# Fitting an antibody to peroxynitrite isomerase

A methionine, with its flexible, sulfur-bearing side chain, sits among the strands that form this site on peroxynitrite isomerase. Small and nonpolar residues lie nearby, and the surrounding loops carry charges. Our binder is an antibody Fv, numbered sequentially along each chain.

Target: MVFHIDADMSPRLAPLAWMLGRWEGAGVVGYPDRESGHFGQELIATHDGREFITWTSRTWMLDEDGRPGEPYAVESGFWRPEGEDGEFVLLLAHPTGYVEQYFGARHPERPSIEMATDGILRTAGAEEYTAAKRLYGLVDGDLMWVMDMAYKGHPMTSHMSAQLKRVEG

Starting design: VH: DVQLKQSGSSLVQPSQSLSVTCTVSGFYLDFYLVHWVRQSPGKGLEWLGVIQHNGNPEYNAAFISRLSITKDNSKSQVFFKMNSLQARDTAIYYCARGFFLSNPPDAMDYWGQGTSVTVSS VL: DIQVTQTPSSLSASLGGKVTITCKTSQDIKKSLAWYQHKPGKGPRLLIHYSKILAPGIPSRFSGSGSGRDYSFSISNLEPEDIATYYCLQYRKLATFGGGTKLEIK

The two are predicted to dock like this:
Amino acid sequence: MVFHIDADMSPRLAPLAWMLGRWEGAGVVGYPDRESGHFGQELIATHDGREFITWTSRTWMLDEDGRPGEPYAVESGFWRPEGEDGEFVLLLAHPTGYVEQYFGARHPERPSIEMATDGILRTAGAEEYTAAKRLYGLVDGDLMWVMDMAYKGHPMTSHMSAQLKRVEG
Amino acid sequence: DVQLKQSGSSLVQPSQSLSVTCTVSGFYLDFYLVHWVRQSPGKGLEWLGVIQHNGNPEYNAAFISRLSITKDNSKSQVFFKMNSLQARDTAIYYCARGFFLSNPPDAMDYWGQGTSVTVSS
Amino acid sequence: DIQVTQTPSSLSASLGGKVTITCKTSQDIKKSLAWYQHKPGKGPRLLIHYSKILAPGIPSRFSGSGSGRDYSFSISNLEPEDIATYYCLQYRKLATFGGGTKLEIK
């Protein structure tokens, strides 16, 4: 049996409170060196009362009929308030051999945040990956996001996007 | 409610430029594509181009030399410009929302009212 | 560049009947195909996307099928308001409309 402990959210997280929850949906992936495809996604953003959001994302490829196929990307990390109110750092790790640090600021008038990398570490043998940019937003109750990246010698180019619905329970 | 509202009808002289503004509401240009399509007399629908969420345009190869699509996300506006118009460019021009962020990606789901363009002789 | 061939260019059918329109593409588009209805004086109306998925508010008498390079669209129980020109659209790589099919009802 798992005890669920409710903790008050830190006021420092208020600018991103709309991101908290369990989210499920689908998106599109592509890149110049890759075949385009669709993926399903589960995204979980939680807190324990401290000044960070715990972040996990799992994706799997979808077939032409929308059925789940092979596992695809996984990422885990933390959003941390840093700097002025509404400014955040996102720390991410990827099993594919990358660790990323993003910095960005919440939009002043709507529930969205744009994040850009200010540091990427890669393991030996991982492909060149020099920059990425992400936008997350709440639109009509859905969590929407897009990602562009500079990967394998390409300039900043569209890579992934998704629309996720909040899951109750 | 999702709406795309286009600037009004134009009469354009040959070799001049067309400019159409598409003002959107009910969604943010940061997350969606906006396409441009025309319907000319005697021809069907013809896709002209698209502006991506990140501001990068892509164009139909037949129009790339004279077409410019730009946007201002803060004003919720997409700007369509086509140069060197001739009589064959007389058409109704539409902006339309592409649903970039669906599974699968949707085609164009919401359309503007259309802008009638006549190129005089 | 993906070419789209839509057939037939025109159709005539009776009220309550059924019609079928086809689109062929020059390469596999992975079901990234939509169907539109276009009436004079109005903007195009999305009927079906991703080969077979009905757009919101579209009645089930409209249907689509197909994969790869071969796609079809049907209207059953034809009604007077179905008089229109119908287009397919591939959206796998850029976008390309088919040539259209004018539907008349006798």
């Amino acid at each position: 049996m798992v005890f669920h402990i409710d903790a008050d959210m830190s006021p420092r997280l208020a600018p991103l409170a709309w991101m908290l929850g369990r989210w499920e949906g689908a998106g599109v992936v592509g890149y110049p060196d890759r075949e385009s495809g669709h993926f399903g996604q589960e995204l979980i953003a939680t807190h324990d009362g401290r000044e960070f959001i715990t972040w996990t994302s799992r994706t799997w490829m979808l077939d032409e009929d929308g059925r789940p196929g092979e596992p695809y990307a996984v990422e885990s990390g933390f959003w941390r308030p840093e700097g002025e109110d509404g400014e955040f750092v996102l720390l991410l790790a990827h099993p594919t051999g990358y660790v990323e640090q993003y910095f960005g600021a919440r939009h002043p008038e709507r529930p969205s945040i744009e994040m850009a990398t200010d540091g990427i570490l890669r393991t030996a043998g991982a492909e060149e990956y020099t920059a990425a940019k992400r936008l997350y937003g709440l639109v009509d109750g859905d969590l929407m996001w897009v990602m562009d990246m500079a990967y394998k010698g390409h300039p900043m180019t569209s890579h992934m996007s998704a629309q996720l619905k909040r899951v109750e329970g | 409610d999702v709406q795309l509202k286009q600037s009004g009808s134009s009469l354009v002289q040959p070799s001049q430029s067309l400019s159409v503004t598409c003002t959107v509401s009910g969604f943010y240009l940061d997350f969606y594509l906006v396409h441009w399509v025309r319907q000319s007399p005697g021809k069907g629908l013809e896709w002209l181009g698209v502006i991506q969420h990140n501001g990068n345009p892509e164009y139909n190869a037949a129009f790339i030399s004279r077409l410019s699509i730009t946007k201002d996300n803060s004003k919720s506006q997409v700007f369509f410009k086509m140069n060197s118009l001739q009589a064959r460019d007389t058409a109704i021009y539409y902006c339309a929302r592409g649903f970039f962020l669906s599974n699968p990606p949707d085609a164009m789901d919401y359309w503007g009212q259309g802008t009638s363009v006549t190129v005089s002789s | 560049d993906i070419q789209v061939t839509q057939t037939p260019s025109s159709l005539s059918a009776s009220l309550g009947g059924k019609v079928t329109i086809t689109c062929k593409t020059s390469q596999d588009i992975k079901k990234s195909l939509a169907w539109y209805q276009h009436k004079p004086g109005k903007g195009p109306r999305l009927l079906i996307h991703y080969s077979k998925i009905l757009a919101p508010g579209i009645p089930s008498r409209f249907s689509g099928s197909g994969s790869g390079r071969d796609y079809s669209f049907s209207i059953s129980n034809l009604e007077p308001e179905d008089i229109a020109t119908y287009y397919c659209l591939q959206y796998r790589k850029l976008a390309t409309f088919g040539g259209g099919t004018k539907l008349e009802i006798k």

All structures and outcomes here are computed, not measured, and real binding may differ. Each mutant is compared with the reference, the best design so far. Binder residues are labelled heavy or light, and all others belong to the target.

## Light K31R

Light Lys31 in CDR-L1 rests against Glu64 and forms a salt bridge with Asp65. What happens if arginine supplies the charge?

Result: Predicted affinity is lower, and the starting design remains the reference. Arginine keeps those contacts and adds a salt bridge to Glu64, so the contacts do not explain the decline.

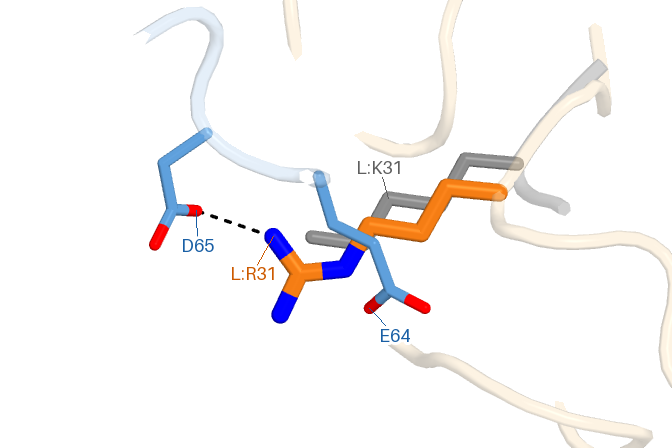
Light K31R beside Glu64 and Asp65, with the old side chain gray, the new one orange and target residues blue. Dashes in these pictures mark polar contacts in a single prediction; the description keeps to bonds found in a majority of the models.

## Heavy Y32F and L101P

Heavy Tyr32 in CDR-H1 touches Met144, while heavy Leu101 in CDR-H3 lies against Met144, Val146 and Ser161. What follows from removing a hydroxyl and stiffening the loop?

Result: The pair is predicted to boost binding and is carried forward. The pose shifts. Heavy Phe32 still meets Met144, and heavy Pro101 retains Val146 and Ser161, adding a backbone hydrogen bond to the latter. Heavy Asn103 makes a backbone bond with the target's Tyr31. A better-seated CDR-H3 is plausible, but neither substitution can be credited alone.

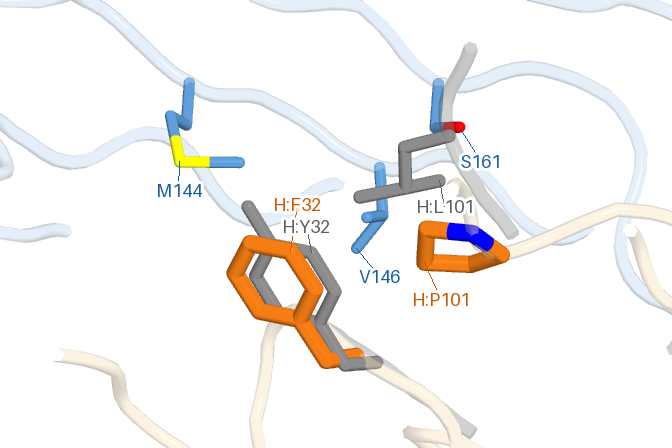
Heavy L101P and Y32F near Met144, Val146 and Ser161, with the old binder laid onto the new pose.

## Heavy Y28S and P101Y

Heavy Tyr28 leans on Arg110 and Val139, and heavy Pro101 on Val146 and Ser161. How does a mutant fare that loses one aromatic ring and gains another?

Result: It is predicted to weaken binding greatly and is dropped. Heavy Ser28 finds no lasting partner, and in a shifted pose heavy Tyr101 lies on Ala26 and Val28, without the bond to Ser161. Lost packing, a displaced loop or both could be responsible.

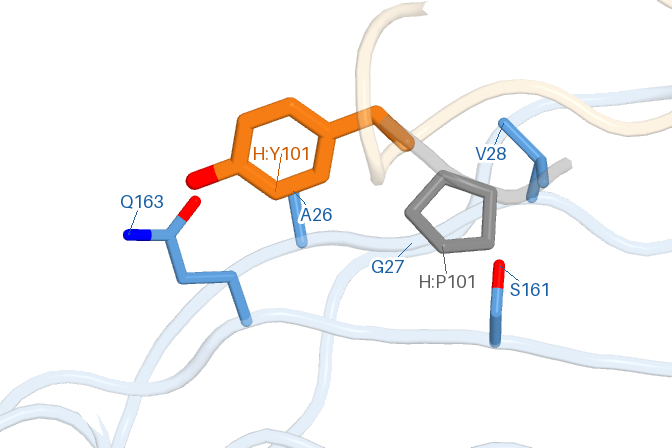
Heavy P101Y with Ala26, Gly27, Val28, Ser161 and Gln163, the old binder laid onto the new pose.

## Light K30L

Light Lys30 lies against Glu35 and pairs with its charge. Does an uncharged leucine make a difference?

Result: The substitution is predicted to be neutral, and the reference stands. Leucine still touches Glu35, and heavy Ser102 gains hydrogen bonds to the backbone of Gly30 and His159. The salt bridge seems dispensable, or its loss is offset.

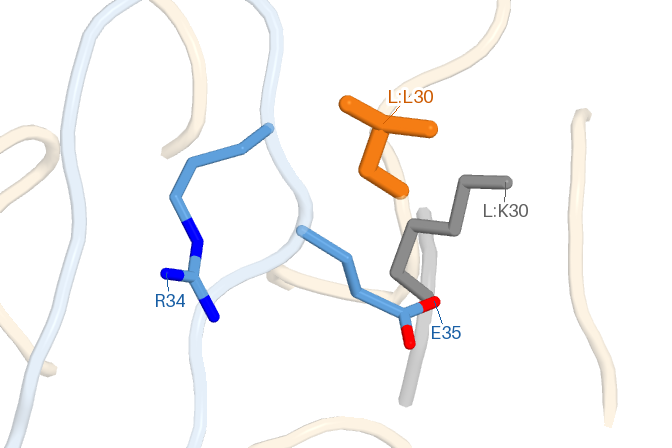
Light K30L beside Arg34 and Glu35.

## Heavy A107S

Heavy Ala107 in CDR-H3 has no steady contact with the target. Can a hydroxyl here matter?

Result: Predicted affinity is higher, and this mutant becomes the reference. Serine does not engage the target either, but heavy Phe99 now settles against Met144 and Gln163, while heavy Tyr28 leaves Val139 and light Lys52 loses a salt bridge to Glu64. The effect is probably indirect, through the shape of the loop.

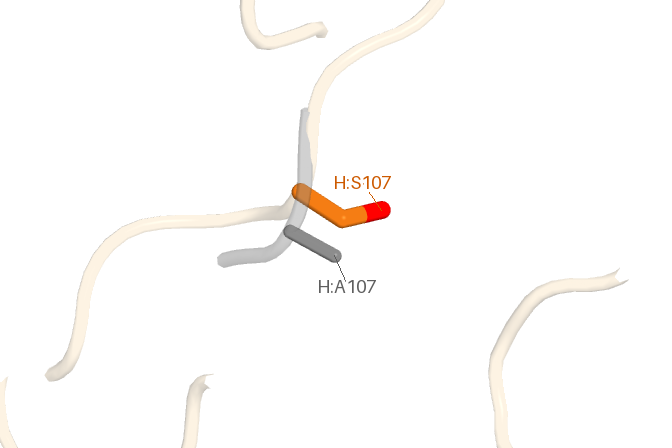
Heavy A107S, with no target residue close enough to draw.

## Heavy D30I and light K31Y

Heavy Asp30 forms a salt bridge with Arg110 and touches Leu135. Light Lys31 now pairs with Glu64. What if both charges go?

Result: The combination is predicted to be strongly deleterious and is not kept. Heavy Ile30 retains Leu135 and light Tyr31 hydrogen-bonds to Glu64, but both salt bridges vanish, and heavy Phe99 leaves Met144 and Gln163. Lost charge pairing is a likely cause, though we cannot divide the cost between the sites.

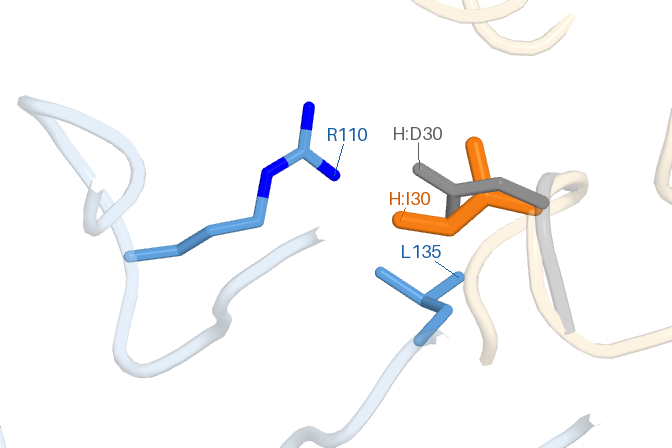
Heavy D30I beside Arg110 and Leu135.

## Heavy L33A, Q52L and P105E

None of heavy Leu33, Gln52 or Pro105 touches the target consistently. What comes of trimming the first, making the second nonpolar and charging the third?

Result: Together they are predicted to be harmless, without displacing the reference. Heavy Ala33 stays clear, heavy Leu52 grazes Ser158, and heavy Glu105 just reaches Ser36. Light Lys31 gains a salt bridge to Asp65 while heavy Phe99 loses its packing, so gains and losses may cancel.

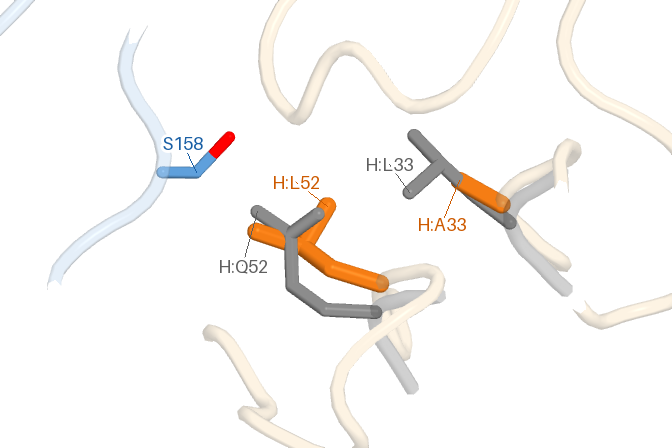
Heavy Q52L and L33A, with Ser158.

## Heavy F99H

Heavy Phe99 sits against Met144 and Gln163. How does a smaller, more polar ring compare?

Result: Histidine is predicted to diminish binding sharply and is discarded. It holds no steady contact, and neighbouring heavy Phe100 loses Gly27. This lone substitution suggests that the surface beside Met144 suits a nonpolar ring.

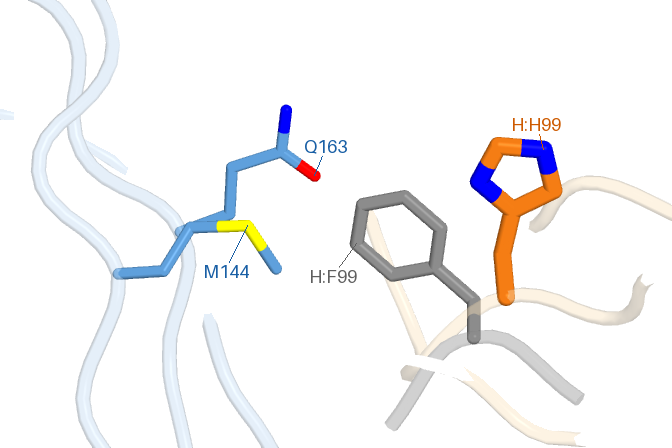
Heavy F99H near Met144 and Gln163.

## Heavy P101G and light K30L

Heavy Pro101 touches Val146 and Ser161, bonding to the latter through the backbone, and light Lys30 pairs with Glu35. What do glycine and leucine do in their places?

Result: Predicted affinity is much lower, so the reference is unchanged. Heavy Gly101 keeps the hydrogen bond but not the packing, light Leu30 only brushes Ser36, and heavy Phe99 loses Met144 and Gln163. Since light K30L alone was neutral on an earlier reference, suspicion falls on glycine, which may loosen this particular version of the loop.

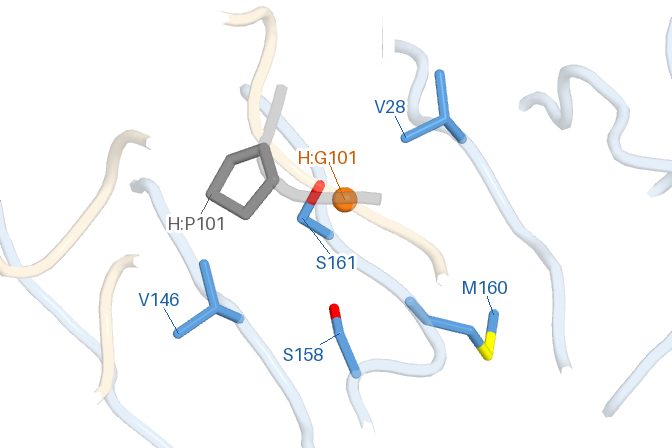
Heavy P101G among Val28, Val146, Ser158, Met160 and Ser161.

## Heavy F31A and light K52H

Heavy Phe31 lies across Leu135, Tyr136, Gly137, Val139 and Met144, and light Lys52 forms a salt bridge with Asp65. What is the effect of alanine and histidine here?

Result: This mutant is predicted to be very harmful and is set aside. The model cannot place the antibody reliably, so there are no new contacts to read. Removing a ring from so broad a nonpolar patch is the likelier cause, but it is not tested alone.

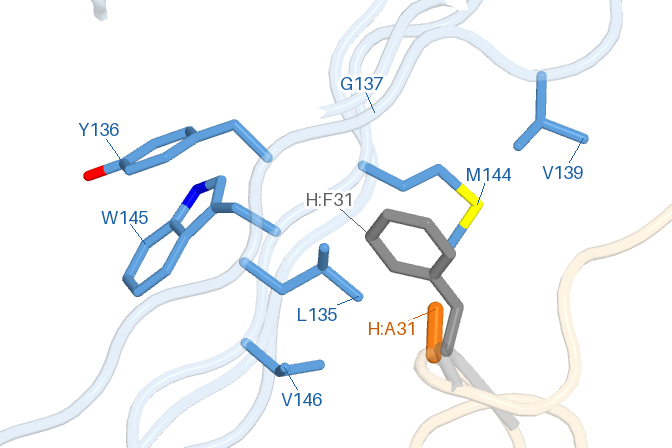
Heavy F31A against Leu135, Tyr136, Gly137, Val139 and Met144.

## Heavy D30W, F99H and P104Q

Heavy Asp30 engages Arg110 and Leu135, heavy Phe99 meets Met144 and Gln163, and heavy Pro104 skims Ser36. How do three substitutions across two loops play out?

Result: They are predicted to weaken binding severely, and none is kept. Again no trustworthy pose emerges. Heavy F99H alone already carries a large predicted cost, and tryptophan cannot form the salt bridge to Arg110. The share of heavy P104Q is unknown.

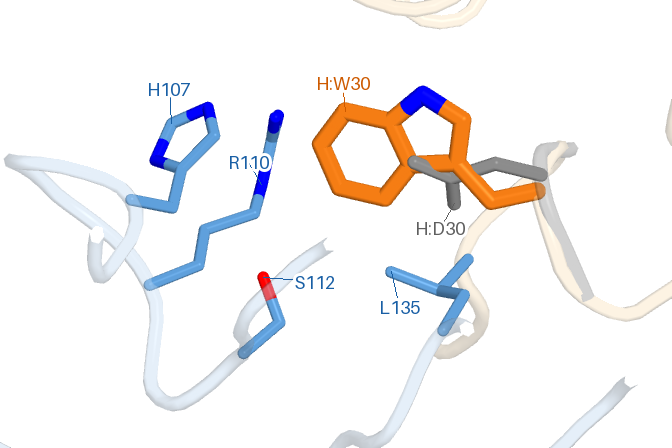
Heavy D30W near His107, Arg110, Ser112 and Leu135.

## Heavy Q52L

Heavy Gln52 in CDR-H2 has no regular partner on the target. What does leucine do there by itself?

Result: It is predicted to be deleterious, and the reference holds. Leucine makes no steady contact, while heavy Phe100 loses Gly27 and Ala162 and heavy Pro101 loses Val146. It may be nudging the present CDR-H3 out of position.

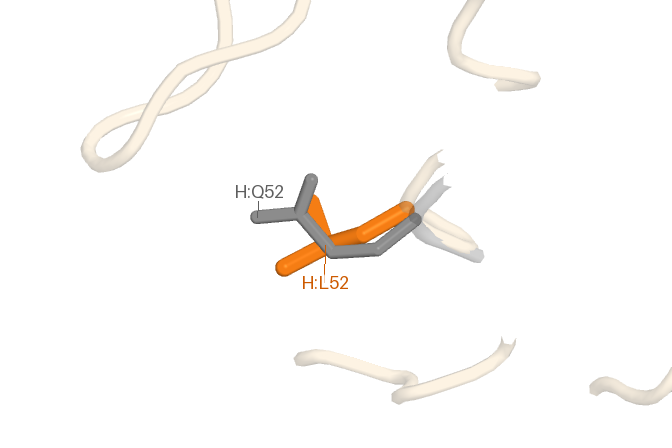
Heavy Q52L, with no target residue near enough to show.

## Heavy Q52L, P101G and P105E

Heavy Gln52 and Pro105 make no lasting contacts, while heavy Pro101 meets Val146 and Ser161. Each substitution has appeared before, so what do they do together?

Result: The trio is predicted to be beneficial and becomes the reference. Heavy Leu52 and Gly101 only graze Ser158 and Ser161 respectively, but heavy Glu105 hydrogen-bonds to Ser36. Heavy Phe31 reaches Trp145, heavy Phe100 gains Ala26, and heavy Ser102 meets Met160. Removing both prolines may let CDR-H3 settle into a shape that accommodates the leucine. The earlier mutants would not have led us to expect this.

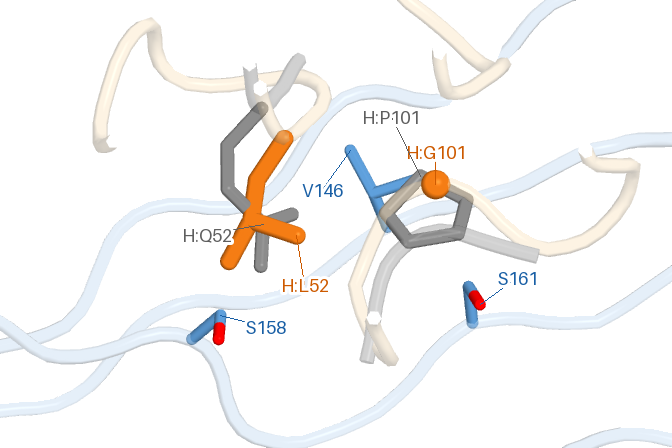
Heavy P101G and Q52L near Val146, Ser158 and Ser161.

## Heavy E105T

Heavy Glu105 hydrogen-bonds to Ser36. What changes with threonine, which is shorter and uncharged?

Result: Predicted affinity is far lower, and glutamate stays. Threonine makes no steady contact, heavy Phe31 loses Trp145, and heavy Phe99 loses Met144 and Gln163. Glutamate's reach may steady this more flexible loop, a support that the earlier proline-containing version apparently did not need.

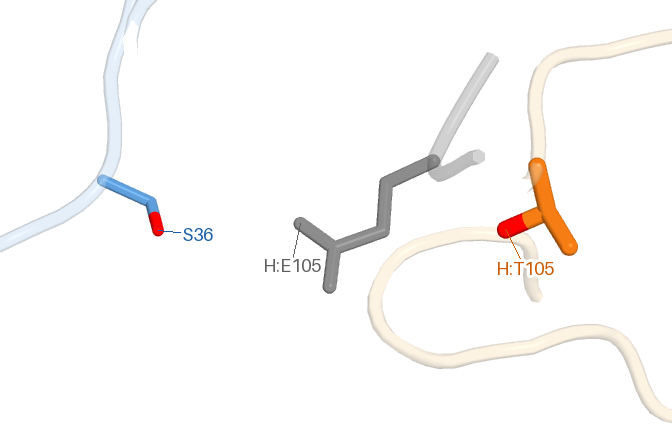
Heavy E105T beside Ser36.

## The resulting design

The best design carries heavy Y32F, Q52L, P101G, P105E and A107S, with the light chain unchanged. Its modelled interface is confident, and its predicted affinity is far higher than at the start.

Final design: VH: DVQLKQSGSSLVQPSQSLSVTCTVSGFYLDFFLVHWVRQSPGKGLEWLGVILHNGNPEYNAAFISRLSITKDNSKSQVFFKMNSLQARDTAIYYCARGFFGSNPEDSMDYWGQGTSVTVSS VL: DIQVTQTPSSLSASLGGKVTITCKTSQDIKKSLAWYQHKPGKGPRLLIHYSKILAPGIPSRFSGSGSGRDYSFSISNLEPEDIATYYCLQYRKLATFGGGTKLEIK

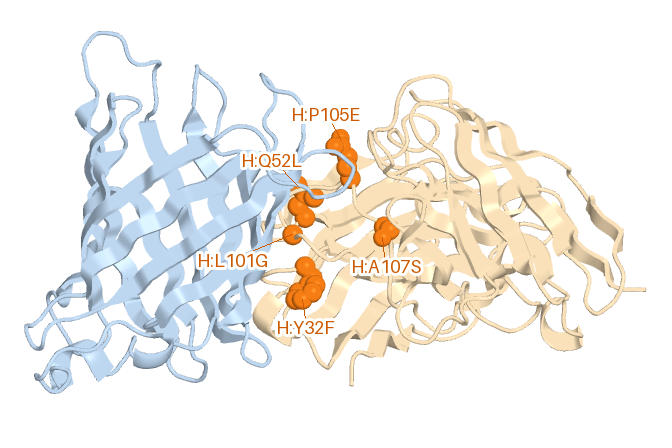
The whole final complex, with the target pale blue, the binder pale orange and side chains that differ from the start as orange spheres.

## What this target wants

The predictions favor nonpolar aromatic rings on the strands: heavy Phe31, Phe32 and Phe99 around Met144, and heavy Phe100 over Ala26, Gly27 and Val28. Of these, heavy Phe99 has the most direct support. Heavy Ser102 hydrogen-bonds around Ser161, and heavy His53 and Asn54 to Asp148, though these positions are never varied.

At the loops, the predictions favor keeping heavy Asp30 and Tyr28 against Arg110, and light Lys31 beside Glu64 and Asp65. Light Arg92 pairs with Glu35, whereas the charge of light Lys30 seems optional. CDR-H3 appears to work as a unit: heavy Ser107 is predicted to help without touching the target, and heavy Gly101 is favored only alongside heavy Leu52 and Glu105.

The predictions argue against histidine at heavy 99, arginine at light 31, threonine at heavy 105 and heavy Leu52 on its own. Less certainly, because other substitutions came with them, they also discourage shrinking heavy Tyr28 or Phe31, removing the charge of heavy Asp30, and placing tyrosine at heavy 101.